Designing a minibinder for a pyridoxamine 5'-phosphate oxidase domain protein

The starting design is an 83-residue minibinder that lays its second and fourth helices against a helix and adjoining loop of its target, a pyridoxamine 5'-phosphate oxidase N-terminal domain-containing protein from an Omnitrophica bacterium.

Target sequence: MRKIPKEIVNFFHQQKFIIVSTFDSQGYIHCSAKGLVNIHPEGKLYIIDLYKRNTFSNLKKNSRISVTAIDEKKFMGYNLKGEGRIVKKESIEEVLIKKWEEKVIQRISKRVIRNIRKDKGSKIHPEALFPHPEYLIEMTVRQIIDLAPSHLKLREKTSPDTK

Starting design: MFRFFSRRYGRKFRRRFRRFLRLDPLVKQAYEAYEYIKEHKKIPPELQKEFEETLNLAENAKTPEEKDKYLEKLLDILERALQ

In silico complex, binder last:
């Protein structure tokens, strides 16, 4: 498990979504946008997943996962690599559960509002529109990759001592 | 749907359920979103009143244009409730 520098923790907290990448059954990379519940400096992330679709199925067969976020305007971005697993609500701390529920309510409600505004009202049964969170994706971070352009990273290190 | 309406509403539930079935589908979804938010966070009383009054106006709208106006107001109230 790799510790995560505070600036990277803060960077991920500022993102509206993250890109979660997993391997599908054919060996191709599947990507999806998901909400981040929390990221710990000790190297753990907790990611919202509600519908048990491709990411859920992929992780049951192959625990390899990566998470990417980019802030184009600040020329910042990070890719985190590691292992993901499905964790049930009962094994999660109460403080994290409260954060999780709040984020789910926000994401679901905003999606419903958007869909109503597009005059696309769902034909799906109302209970399917408002899923109850039953599990989280827990990621253990093994590697951190800075996606910033090389010239910006070198300037931040200033001058290494020479020979 | 049954989890939203079945708990505490005996005869009142049946009367509200009949009215609910006559609502426009999009207005129903706005109301369901309202109940979902209310179940999980505290909505200020003035905002609850504004939503319920606007819902009644949408229910009684006589033209599609009037209903769409009140529907948009319901959605604005939901966004404020999420803040």

Below, residues numbered above 100 belong to the target and all others to the binder. On binder helix 2, L26 and Q29 meet I116, while E32, A33 and Y36 gather around F130 in the target loop. On helix 4, L71, L75 and L78 lie along the nonpolar patch of I113 and I116, and E72, D76 and E79 form salt bridges with R117.

All structures and outcomes here come from computation, not experiment. Each mutant is made from the running best, initially the starting design.

Problem 1. How does the L75F and D76S mutant stack up against the running best on predicted binding? Solution. Far behind it. On helix 4, L75 rests against I113, I116 and R117, and D76 pairs with R117. The mutant cannot be placed reliably on the target. Crowding by the ring or loss of the charge could be responsible, but the two are not separated.

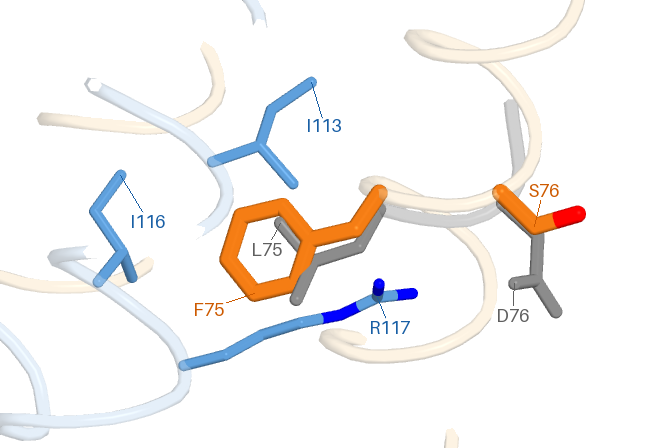
L75F and D76S beside target I113, I116 and R117, with old side chains gray, new ones orange and target residues blue. Only one of the repeated predictions is pictured each time, with dashes for its possible hydrogen bonds; the text counts only contacts that most of the models share.

Problem 2. What verdict would you give E79D with L82D for modelled binding? Solution. Strongly unfavourable; predicted binding drops sharply. E79 reaches I113 and R117, and L82, at the end of helix 4, lies on Q106 and S109. No dependable arrangement emerges for the mutant. Shortening one side chain and charging the other may each carry a cost.

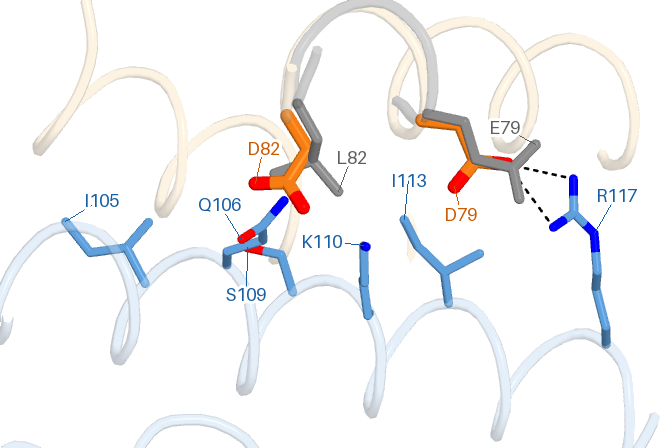
E79D and L82D near target Q106, S109, I113 and R117.

Problem 3. Is A33S with E79I something I'd regret ordering, going by predictions? Solution. Probably; computed binding gets much worse. A33S puts a hydroxyl where alanine meets the F130 ring, and E79I removes an acid that pairs with R117. The mutant's position is uncertain, so contacts cannot apportion the blame.

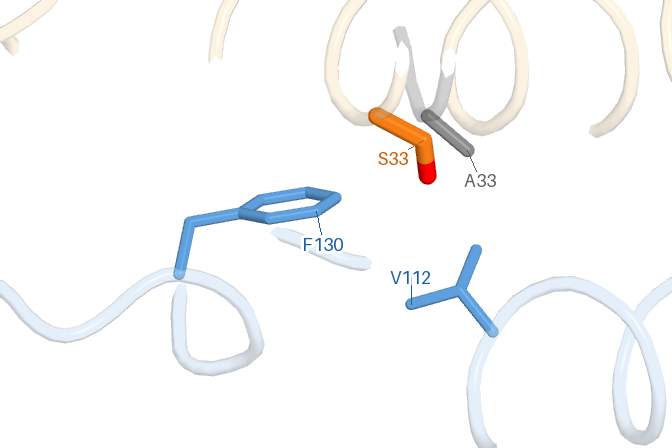
A33S beside target V112 and F130.

Problem 4. If the L82F mutant were made, would it be expected to lose grip on the target? Solution. Yes, its predicted grip loosens. Phenylalanine still touches Q106 and S109 and adds K110 and I113, but the backbone hydrogen bond to Q106 disappears. The added contact apparently fails to repay that loss.

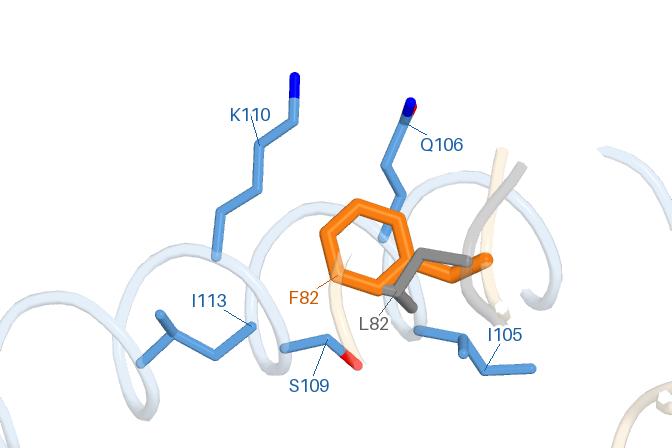
L82F among target Q106, S109, K110 and I113.

Problem 5. How does L75A compare with the running best on computed binding? Solution. Roughly level, and it is not kept. Alanine retains leucine's neighbours, I113, I116 and R117, while the binder shifts: L26 gains N115, and Q29 trades I116, G121 and S122 for V112 and N115. This resettling may compensate for the smaller side chain.

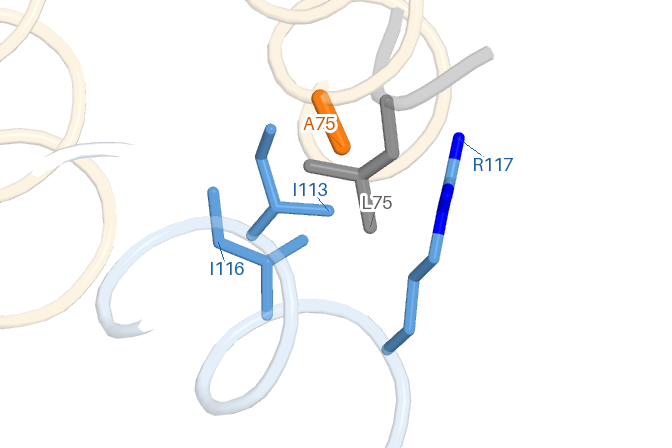
L75A facing target I113, I116 and R117.

Problem 6. What is the verdict on A33I with L82F for predicted binding? Solution. Unfavourable; it goes down. A branched side chain replaces the alanine beside F130, and a ring replaces the leucine beside Q106 and S109. The new contacts cannot be trusted. Since L82F is harmful alone, this says little about isoleucine at position 33.

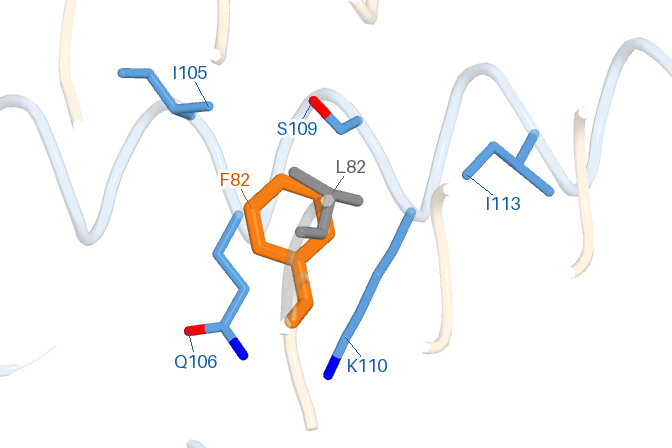
L82F near target I105, Q106, S109, K110 and I113.

Problem 7. Going by predictions, would I regret ordering E32K with A33L? Solution. No, modelled binding improves, and this mutant becomes the running best. On helix 2, K32 keeps F130, gives up P126 and forms a salt bridge with E127, which glutamate would tend to repel. Where alanine meets only F130, L33 also reaches S109, V112 and I113, spanning the target's loop and helix. P25 and L26 gain H125, and Q29 moves its hydrogen bond to the P126 backbone. Both edits look useful, but neither is tested alone.

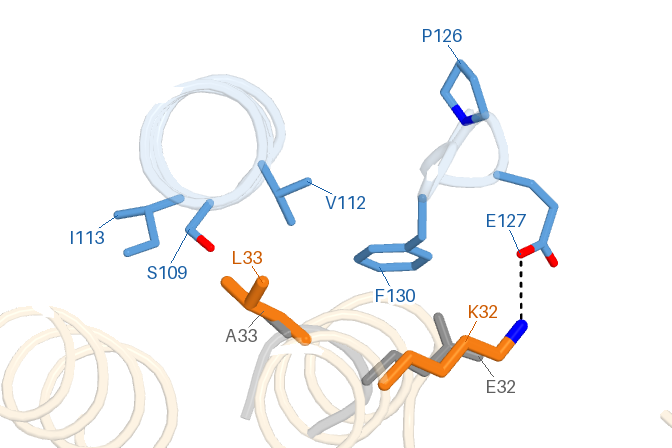
E32K and A33L with target S109, V112, I113, E127 and F130.

Problem 8. Would the Y36W mutant be expected to lose grip? Solution. Yes, its modelled grip loosens. Y36 on helix 2 touches I105, I108, F130 and H132 and hydrogen-bonds to the P131 backbone. Tryptophan keeps the nonpolar partners but loses H132 and the bond, and P25, L71 and L82 also shed contacts. Tyrosine's shape and hydroxyl seem to matter more than ring size.

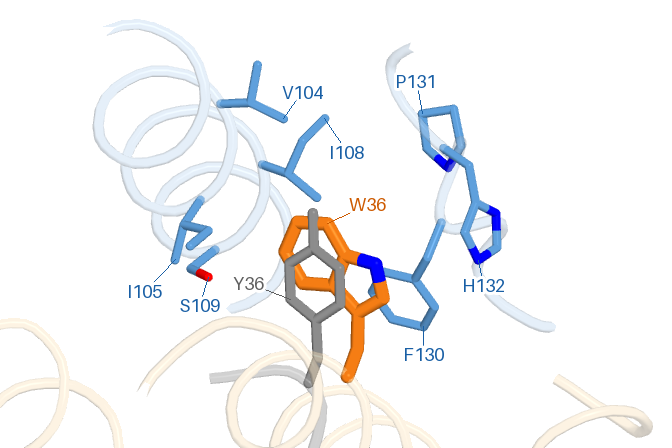
Y36W among target I105, I108, F130, P131 and H132.

Problem 9. Where does E79V stand against the running best on predicted binding? Solution. About level, so E79 stays. Valine gives up the R117 salt bridge and only grazes I113. That bridge appears dispensable, perhaps because other helix 4 acids also serve R117.

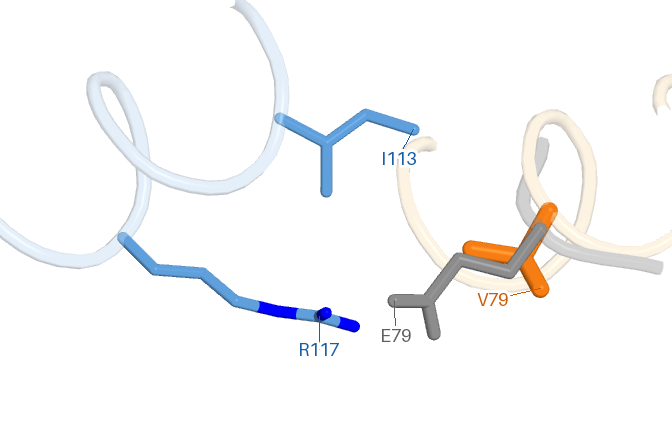
E79V beside target I113 and R117.

Problem 10. What verdict do K32N and K73Q together earn for computed binding? Solution. Unfavourable; it falls. N32 still meets F130 but loses the E127 salt bridge, while Y36 loses I105 and its bond to P131, and P25 leaves H125. Position 73 on helix 4 has no lasting target contact in either form, making K32N the likelier cause, though it is not isolated.

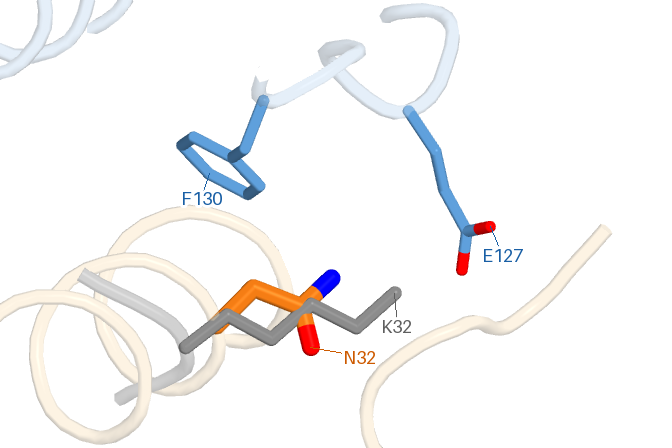
K32N beside target E127 and F130.

Problem 11. Is L82I an order I'd regret, on predicted binding? Solution. Not really; it is essentially unchanged, and L82 stays. Isoleucine preserves the contacts with Q106 and S109 and the backbone hydrogen bond, as befits an aliphatic side chain of the same size.

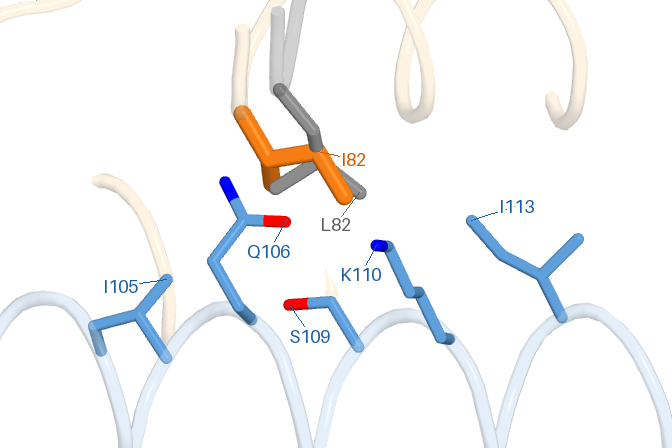
L82I near target Q106, S109, K110 and I113.

Problem 12. If the H40Y mutant were made, would it be expected to lose grip? Solution. No, its predicted grip tightens greatly, and it becomes the running best. H40 on helix 2 touches only I105. Tyrosine keeps that contact, adds E101, H132 and P133, and hydrogen-bonds to H132. The longer side chain plausibly succeeds by engaging the target's helix and loop together.

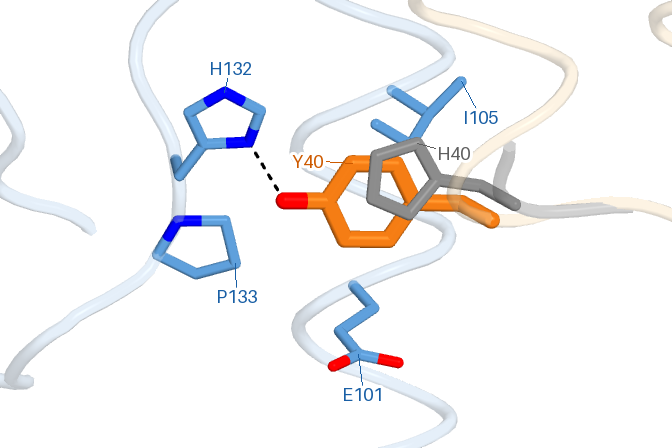
H40Y among target E101, I105, H132 and P133.

Problem 13. How does E72D stack up against the running best on modelled binding? Solution. Roughly even, and it is not carried forward. E72 on helix 4 pairs with both R117 and K120, whereas the shorter aspartate reaches only K120. The remaining charge pairing seems sufficient.

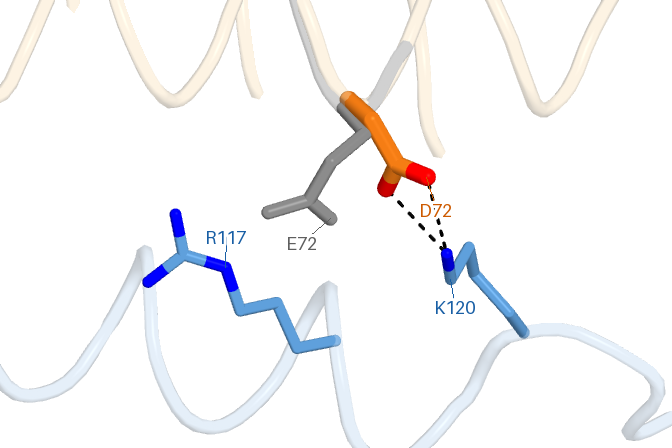
E72D facing target R117 and K120.

Problem 14. What verdict would you give L71V for predicted binding? Solution. Neutral; it is flat, and L71 stays. Leucine on helix 4 leans on I116 and K120, while valine merely brushes I116. These contacts appear to contribute little.

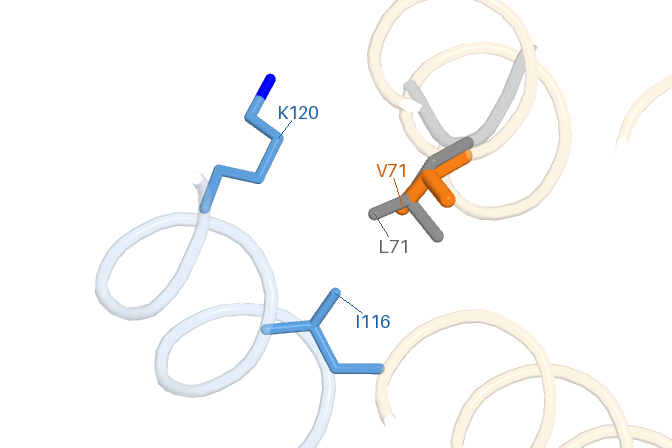
L71V beside target I116 and K120.

Problem 15. Would the predictions make me regret ordering L78W? Solution. Probably; computed binding gets worse. Leucine and tryptophan alike make only marginal contact with I113, so the contacts do not explain the result. The large ring might disturb the binder's own packing around helix 4.

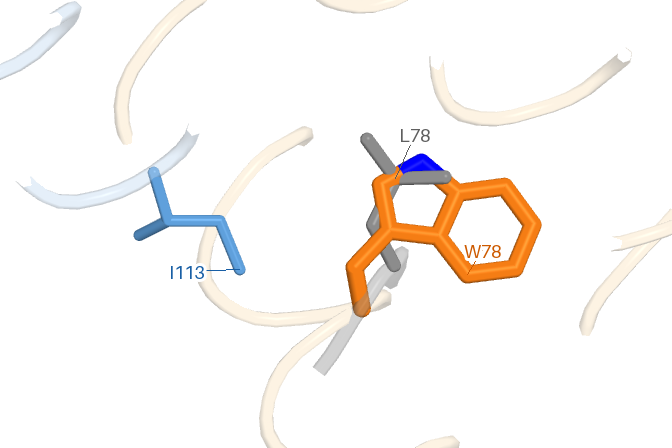
L78W near target I113.

Problem 16. Would the Y36L mutant be predicted to lose grip? Solution. Yes, its modelled hold weakens. Leucine keeps I105 and F130 but loses I108, H132 and the bond to P131. Although I37 gains I105, Y40 parts from H132 and P133, suggesting that Y36 helps seat the neighbouring tyrosine against the loop.

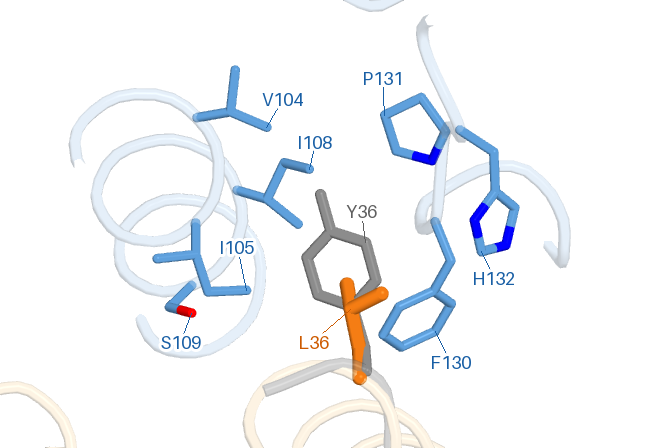
Y36L among target I105, I108, F130, P131 and H132.

Problem 17. How does L33Y with E39S compare with the running best on predicted binding? Solution. Far behind it. On helix 2, L33 nestles among S109, V112, I113 and F130, while E39 only skims H132. The mutant has no reliable placement. Tyrosine may be too large for leucine's space, though a role for E39S cannot be excluded.

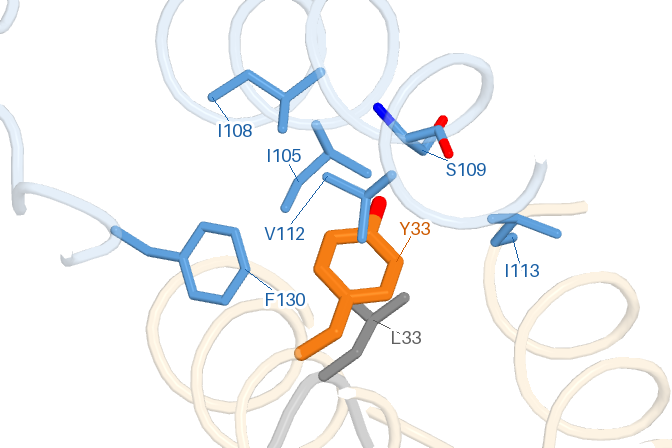
L33Y among target S109, V112, I113 and F130.

The overall best is the mutant of Problem 12, which carries E32K, A33L and H40Y and is predicted to bind far better than the starting design.

Final design: MFRFFSRRYGRKFRRRFRRFLRLDPLVKQAYKLYEYIKEYKKIPPELQKEFEETLNLAENAKTPEEKDKYLEKLLDILERALQ

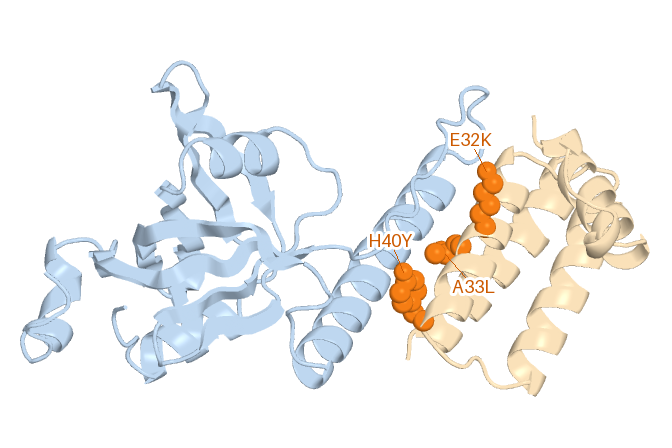
The final complex, with the target pale blue, the binder pale orange and the side chains changed by E32K, A33L and H40Y as orange spheres.

The predictions favour a binder whose helix 2 engages both the target's helix and its loop. That means tyrosine at position 40, bonding to H132, and tyrosine at 36, covering I105, I108 and F130 while bonding to the P131 backbone. They also favour, as a pair, lysine at 32 opposite E127 and leucine at 33 between V112, I113 and F130.

On helix 4, they favour aliphatic side chains along I113 and I116, acids facing R117 and K120, and leucine or isoleucine at 82. Positions 71, 72, 75 and 79 each tolerate a smaller side chain when changed alone. The predictions argue against tryptophan or leucine at 36, tryptophan at 78 and phenylalanine at 82. Less certainly, because these edits come only in pairs, they also discourage aromatic rings at 33 or 75, serine at 33 or 76, aspartate at 82 and removal of the positive charge at 32.